Editing a minibinder against a bacterial chlorite dismutase family protein

The target is a bacterial chlorite dismutase family protein.

Target sequence: MAWRLRGAISNLRYTTRNEANRLRSLQAALDRPTATHAALIPIKKSQQWWDLAQDERREIFEETSKHTTIGMHYLPAIARRLHHSRDLREPFDFLTWFEFAPEHEADFEALLSNLRATREWTFVEREVDIRLTRD

Starting binder sequence: RIRNFRLRRSDNEAFLAVLRADARPLMADDPGLYDLYLALKSGADVEVEFDDDDDDGELVVVFRWR

Modelled complex:
Amino acid sequence: MAWRLRGAISNLRYTTRNEANRLRSLQAALDRPTATHAALIPIKKSQQWWDLAQDERREIFEETSKHTTIGMHYLPAIARRLHHSRDLREPFDFLTWFEFAPEHEADFEALLSNLRATREWTFVEREVDIRLTRD
Amino acid sequence: RIRNFRLRRSDNEAFLAVLRADARPLMADDPGLYDLYLALKSGADVEVEFDDDDDDGELVVVFRWR
């Protein structure tokens, strides 16, 4: 018996070219030997978010909430990947994936707390927090 | 490339709560999600396959039990 989620990598939404280049150079690798904890956090944003124009979403996402900047503060400890699902007719708009060593669990909780306190998170209609381990 | 994980059962109470309270519309459109909810409620071990494709950037995550 199985349940499946699908996502696609696309250009980083709501980031400038310089921000995307910096994130790419600083991004931590997945599958590091010590990173035996992971989290999958699917997110659905409200219709009010999708009714905004692209520049309005950019303003909330980065200029006000500093989403990418918050994530970079926790590199390289918390590796992160973002996949888009909305255009695939999936039940969520984004799949967020995190890998980290157990010693960095508190840093991961702080990352989530900081993101959840932003103006962007007032547009999150559904957030599912799925915690995983591997050997 | 496929990598395998296990659900951390002690840390997924929030997941169960969302499924129980708020996921009826999701379960109606996704029958596998209802089956997963029943499995988690019965204490089943859930394995998770993380399958990312470096070439086209696609991700598939598969929850499997029994």

Every structure and binding effect described here is a computed prediction rather than a measurement.

Q: Is a variant with the binder edits R3Q, V60E and F63L predicted to bind more tightly than the starting design?

A: No, predicted binding is essentially unchanged. On the binder's first strand, Gln3 hydrogen bonds to target Glu99 and Arg134, where Arg3 made salt bridges to Asp31 and Glu99. On its third strand, Glu60 forms a salt bridge with target Arg4, while Leu63 loses the phenylalanine's contact with target Leu40. Gains and losses may cancel, and none of the edits is kept.

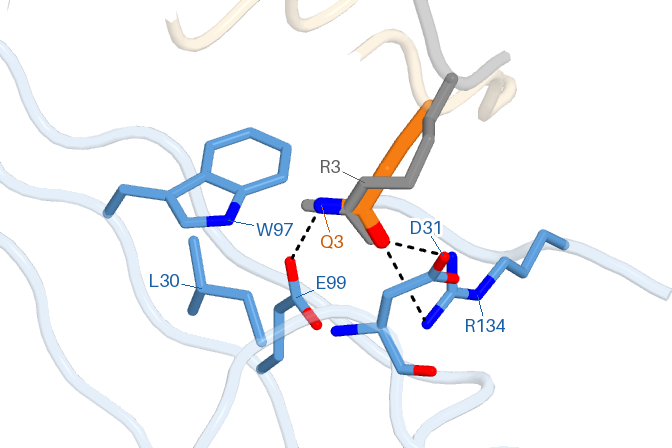
R3Q near target Asp31, Glu99 and Arg134, with the old side chain in gray, the new one in orange and target residues in blue. Each close-up shows one of several predicted models, with close polar atoms joined by dashes; the text counts only contacts that most of the models share.

Q: If the binder carried L26I, would its predicted binding get stronger?

A: No, it would stay about the same. Leu26, in the binder's first helix, rests against target Pro91, Phe92 and Arg126. Isoleucine reaches only Arg126, which suggests that the other contacts contribute little. Leucine stays.

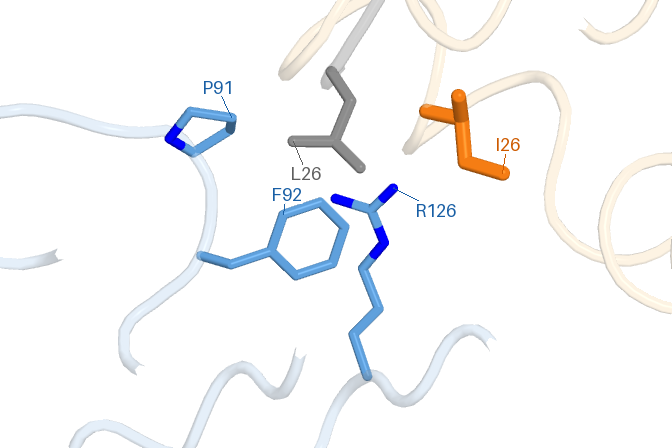
L26I with target Pro91, Phe92 and Arg126.

Q: Is the V61I variant predicted to be a stronger or weaker binder than the starting design?

A: Neither, it is about on par. Binder residue 61, on the third strand, keeps its backbone hydrogen bond to target Leu5 and its contact with Leu40. The larger isoleucine also reaches target Trp97, to no evident benefit, and is set aside.

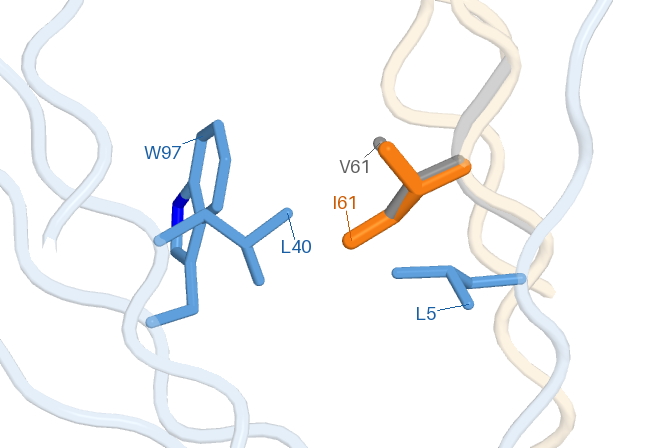
V61I with target Leu5, Leu40 and Trp97.

Q: Does the F63K variant bind more tightly than the starting design in the predictions?

A: No, predicted binding is far weaker. The binder's Phe63 lies against target Trp3, Leu40 and Ile130. Lysine keeps the backbone hydrogen bond to Trp3 but loses all that packing, and backbone bonds to target Met1 and Ile9 vanish at either end of the strand. A charge on this hydrophobic patch probably unsettles the strand pairing, and Phe63 stays.

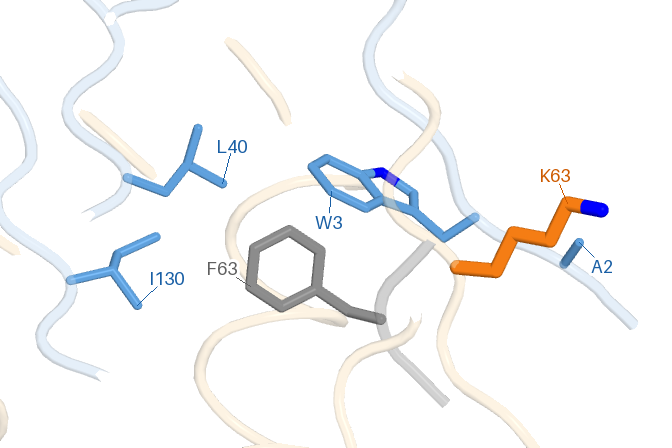
F63K with target Trp3, Leu40 and Ile130.

Q: If the binder carried R3Q alone, would its modelled binding get stronger?

A: Yes, it would. The binder's Arg3 forms salt bridges with target Asp31 and Glu99, but also sits near the positive Arg134. Neutral glutamine hydrogen bonds to Glu99, Arg134 and the backbone of Asp31. An amide can both donate and accept hydrogen bonds, so it plausibly suits this patch of mixed charge without the repulsion.

Elsewhere, binder Asn12 and Leu59 gain packing while Arg8 loses polar contacts. The R3Q variant becomes the best design so far.

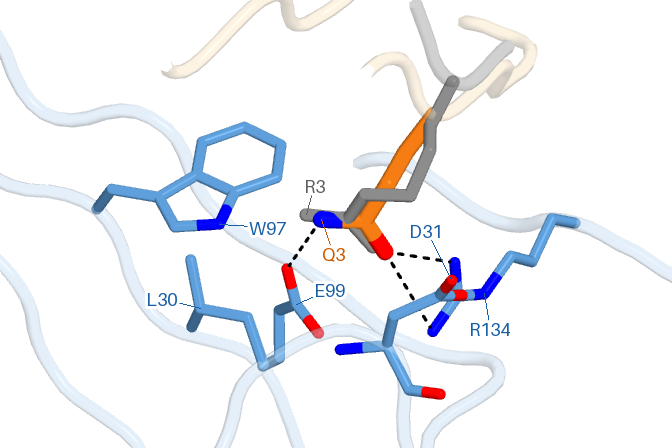
R3Q with target Asp31, Glu99 and Arg134.

Q: Is the R6E variant expected to be a stronger or weaker binder than the best design so far?

A: Neither, the two are about level. On the binder's first strand, Glu6 gives up the arginine's salt bridge to target Asp135 but keeps the backbone hydrogen bond to Thr133. The salt bridge appears dispensable. The edit is not adopted here.

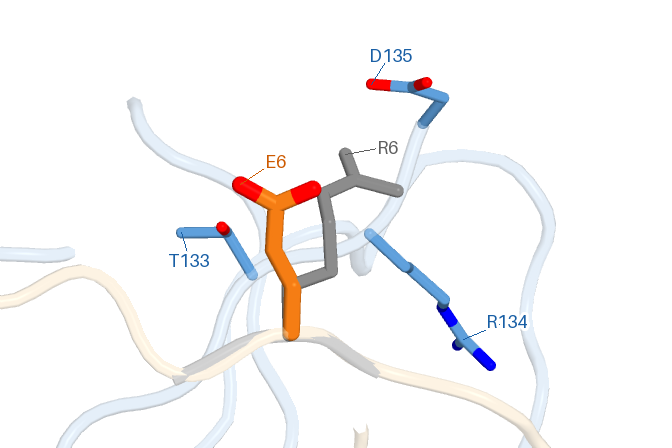
R6E with target Thr133, Arg134 and Asp135.

Q: Is a variant with L7I, V61I and F63L predicted to bind more tightly than the best design so far?

A: No, predicted binding is much weaker. Ile7, in a binder loop, touches target Ile130 and Leu132 as leucine did. Binder Ile61 gains contact with target Leu40 and Leu95, while Leu63 loses Leu40. Farther away, binder Gln3 loses its hydrogen bonds to target Glu99 and Arg134. Reshaping several hydrophobic side chains may shift how the binder sits, but no single edit can be blamed, and all are dropped.

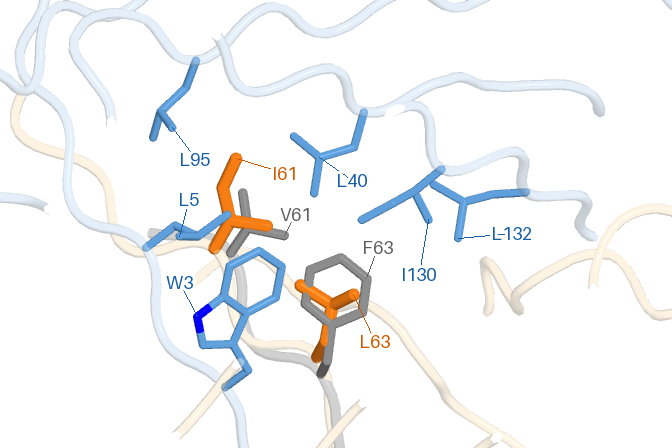
F63L and V61I with target Trp3, Leu40, Leu95 and Ile130.

Q: If the binder carried D11R, L26I and V60E, would its predicted binding get stronger?

A: No, it would weaken instead. In the binder's first helix, Asp11 only grazes the target, whereas Arg11 forms salt bridges with target Glu105 and Glu109 and approaches the like-charged Arg131. Binder Ile26 settles against target Arg126, and Glu60 pairs with target Arg4. Binder Asn12 loses its packing on target Arg131. The added salt bridges bring no net gain, and the set is discarded.

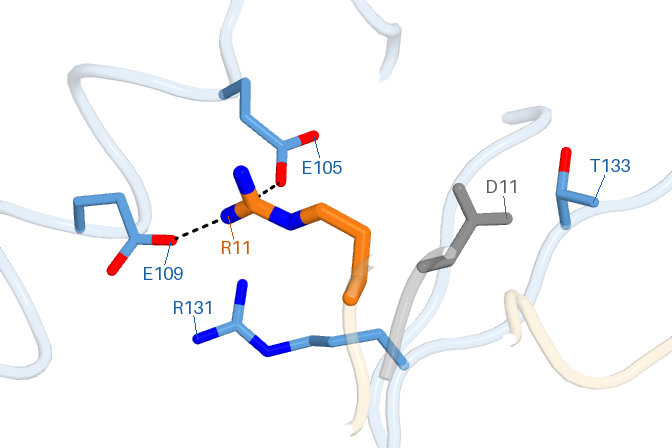
D11R with target Glu105, Glu109 and Arg131.

Q: With Gln3 now in place, is the V61I variant a stronger or weaker predicted binder than the best design so far?

A: Weaker. Ile61 adds a contact with target Leu40, but binder Leu59 comes away from target Leu95, and binder Asn12 from target Arg131. The edit was neutral in the starting design, which lacked both of those contacts, so its extra bulk may disturb the fit that arrived with R3Q. Valine stays.

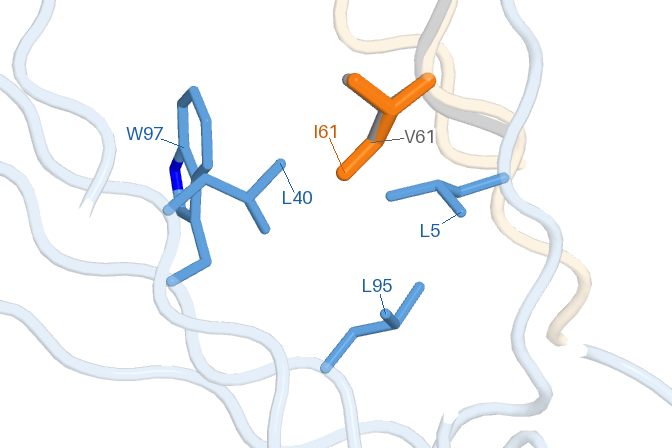
V61I with target Leu5, Leu40, Leu95 and Trp97.

Q: Is the V60E variant modelled to bind more tightly than the best design so far?

A: No, modelled binding is weaker. The binder's Val60 leans on target Arg4, and glutamate replaces that packing with a salt bridge. Charged groups shed water to pair up, and this pair may not repay the cost. The edit is dropped. It may also have contributed to the decline seen when it accompanied D11R and L26I.

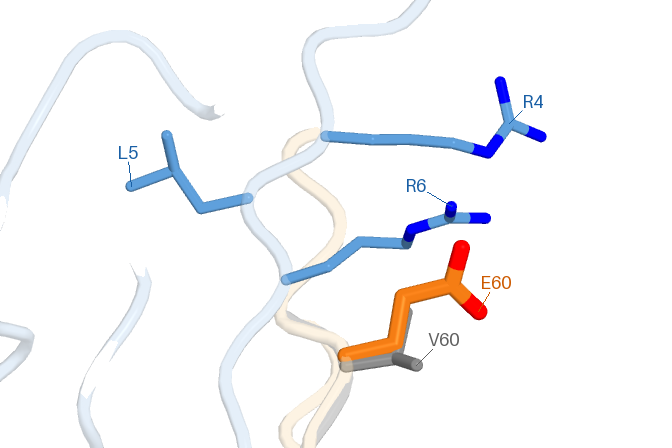
V60E with target Arg4, Leu5 and Arg6.

Q: If the binder carried R6E, R8D and F50Y, would its computed binding get stronger?

A: Yes, it would. Binder residue 6 loses its salt bridge to target Asp135 and keeps its backbone bond to Thr133. Loop residue 8 only brushes the target before and after. On the binder's second strand, Tyr50 lies against target Leu30 and Trp97, just as phenylalanine did.

These contacts do not explain the gain. R6E alone was neutral, and the other edits are not separated, so the credit goes to the set. All three join R3Q in the best design so far.

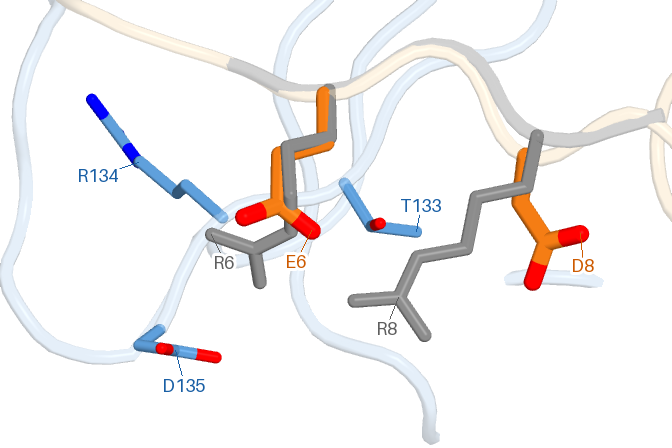
R6E and R8D with target Thr133, Arg134 and Asp135.

Q: Is a variant with D11R, V61I and F63L predicted to be a stronger or weaker binder than the best design so far?

A: Weaker. Binder Arg11 again pairs with target Glu105 and Glu109 close to Arg131, and Ile61 adds contact with target Trp97. However, Leu63 loses target Leu40 and Ile130, and binder Asp30 loses its hydrogen bond to target Trp3. V61I and F63L have now appeared together in two setbacks, which hints at a poorer fit of the third strand without proving it. None is kept.

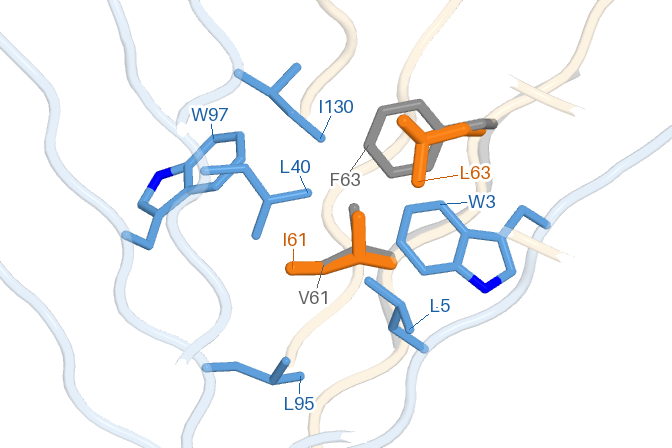
F63L and V61I with target Trp3, Leu40, Trp97 and Ile130.

Q: Is a variant with E6D, L7F and E58R expected to bind more tightly than the best design so far?

A: No, expected binding hardly changes. Binder Asp6 retains the backbone bond to target Thr133 but sits near the like-charged Asp135. Phe7 covers the same target residues as leucine, Ile130 and Leu132. Residue 58, on the binder's third strand, scarcely meets target Gly7 with either charge. The set seems tolerated but is not carried forward.

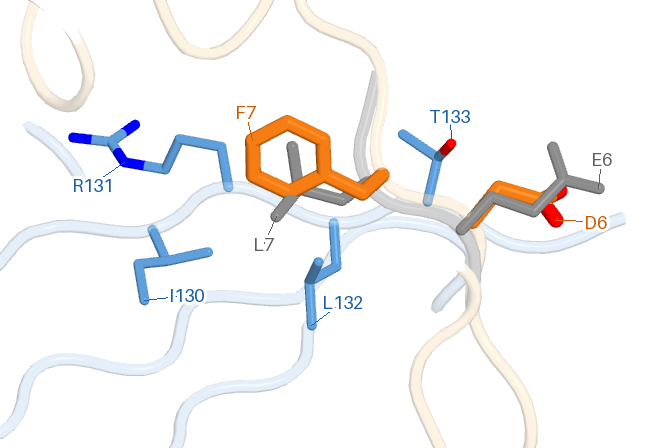
L7F and E6D with target Ile130, Leu132 and Thr133.

Q: If the binder gained only D11R, would its predicted binding get stronger?

A: No, it would stay about the same. Unlike the aspartate, Arg11 makes a salt bridge to target Glu105, hydrogen bonds to His37 and presses against Thr133. The cost of immobilizing a long, well-hydrated side chain may offset these contacts. Asp11 stays.

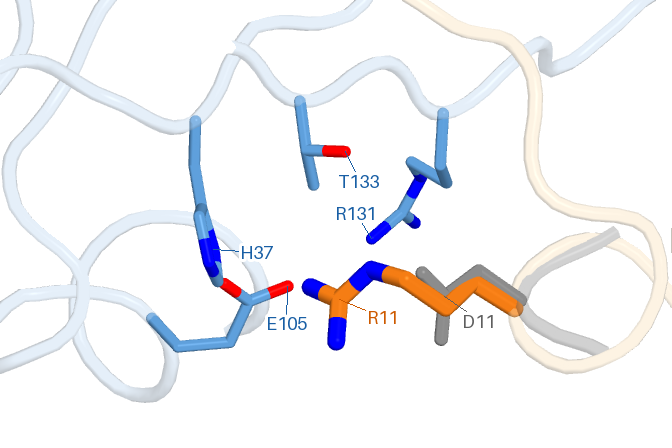
D11R with target His37, Glu105, Arg131 and Thr133.

Q: Is a variant with N12Y, L33M and L59N a stronger or weaker predicted binder than the best design so far?

A: Far weaker. It cannot be placed reliably on the target, so only the old contacts offer clues. In the binder's first helix, Asn12 hydrogen bonds to the backbone of target Arg131, and in its second, Leu33 touches target Trp3. Leu59, on its third strand, nestles against target Gly7, His83 and Leu95. Making that leucine polar is a plausible cause, though any of the edits could contribute. All are dropped.

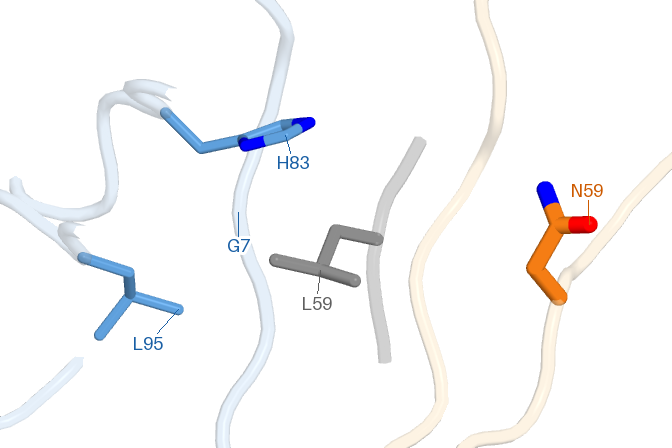
L59N with target Gly7, His83 and Leu95, the variant overlaid on the earlier design's pose.

Q: Is the variant with F63L alone predicted to bind more tightly than the best design so far?

A: No, predicted binding is about the same. Leu63 keeps both its backbone bond and its packing with target Trp3, while losing Leu40 and Ile130. Set beside the lysine result, this suggests that hydrophobic character matters more here than an aromatic ring. Phe63 stays.

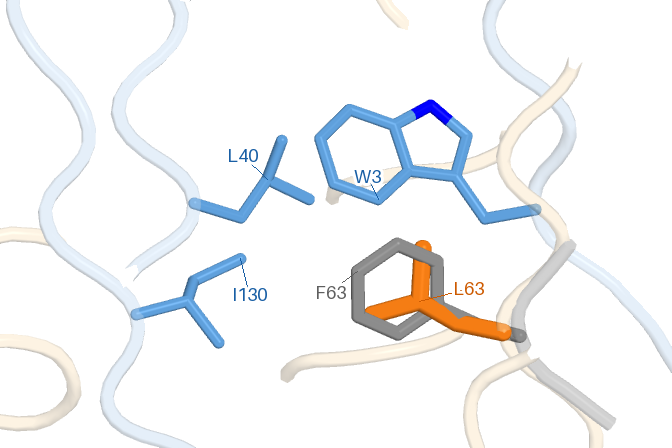
F63L with target Trp3, Leu40 and Ile130.

The best design overall carries R3Q, R6E, R8D and F50Y. It is predicted to bind far better than the starting design, and its interface is modelled with confidence.

Final binder sequence: RIQNFELDRSDNEAFLAVLRADARPLMADDPGLYDLYLALKSGADVEVEYDDDDDDGELVVVFRWR

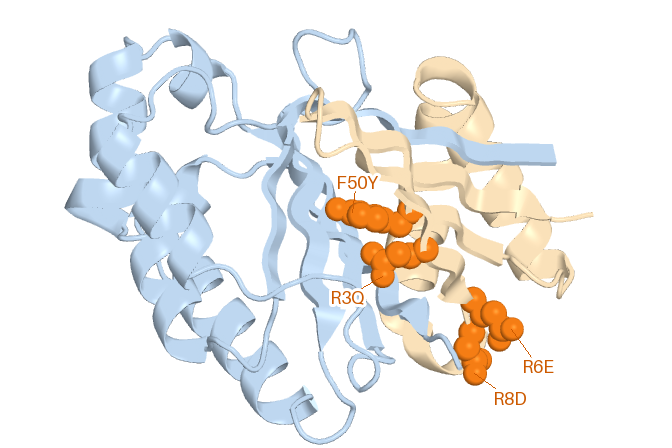
The whole final complex, with the target in pale blue, the binder in pale orange and the side chains that differ from the start as orange spheres.

The predictions favor a binder that pairs backbone to backbone with this target. Binder residues 57, 59, 61, 63 and 65 bond along the target strand from Met1 to Ile9, and binder residue 6 bonds to target Thr133 whichever charge it carries. Nonpolar and aromatic side chains fill in around this pairing. Binder Leu59 meets target His83 and Leu95, Val61 meets target Leu40, and Phe63 covers target Trp3, Leu40 and Ile130. Binder Phe5, Leu7 and Tyr50 cover the area around target Trp97 and Leu132.

They also favor a neutral hydrogen-bonding glutamine at binder position 3, valines at 60 and 61, a hydrophobic residue at 63, and Glu6, Asp8 and Tyr50 as a set. They argue against lysine at 63, glutamate at 60, isoleucine at 61 once Gln3 is present, and the combination of N12Y, L33M and L59N. Added salt bridges at binder positions 11 and 60 bring no predicted gain.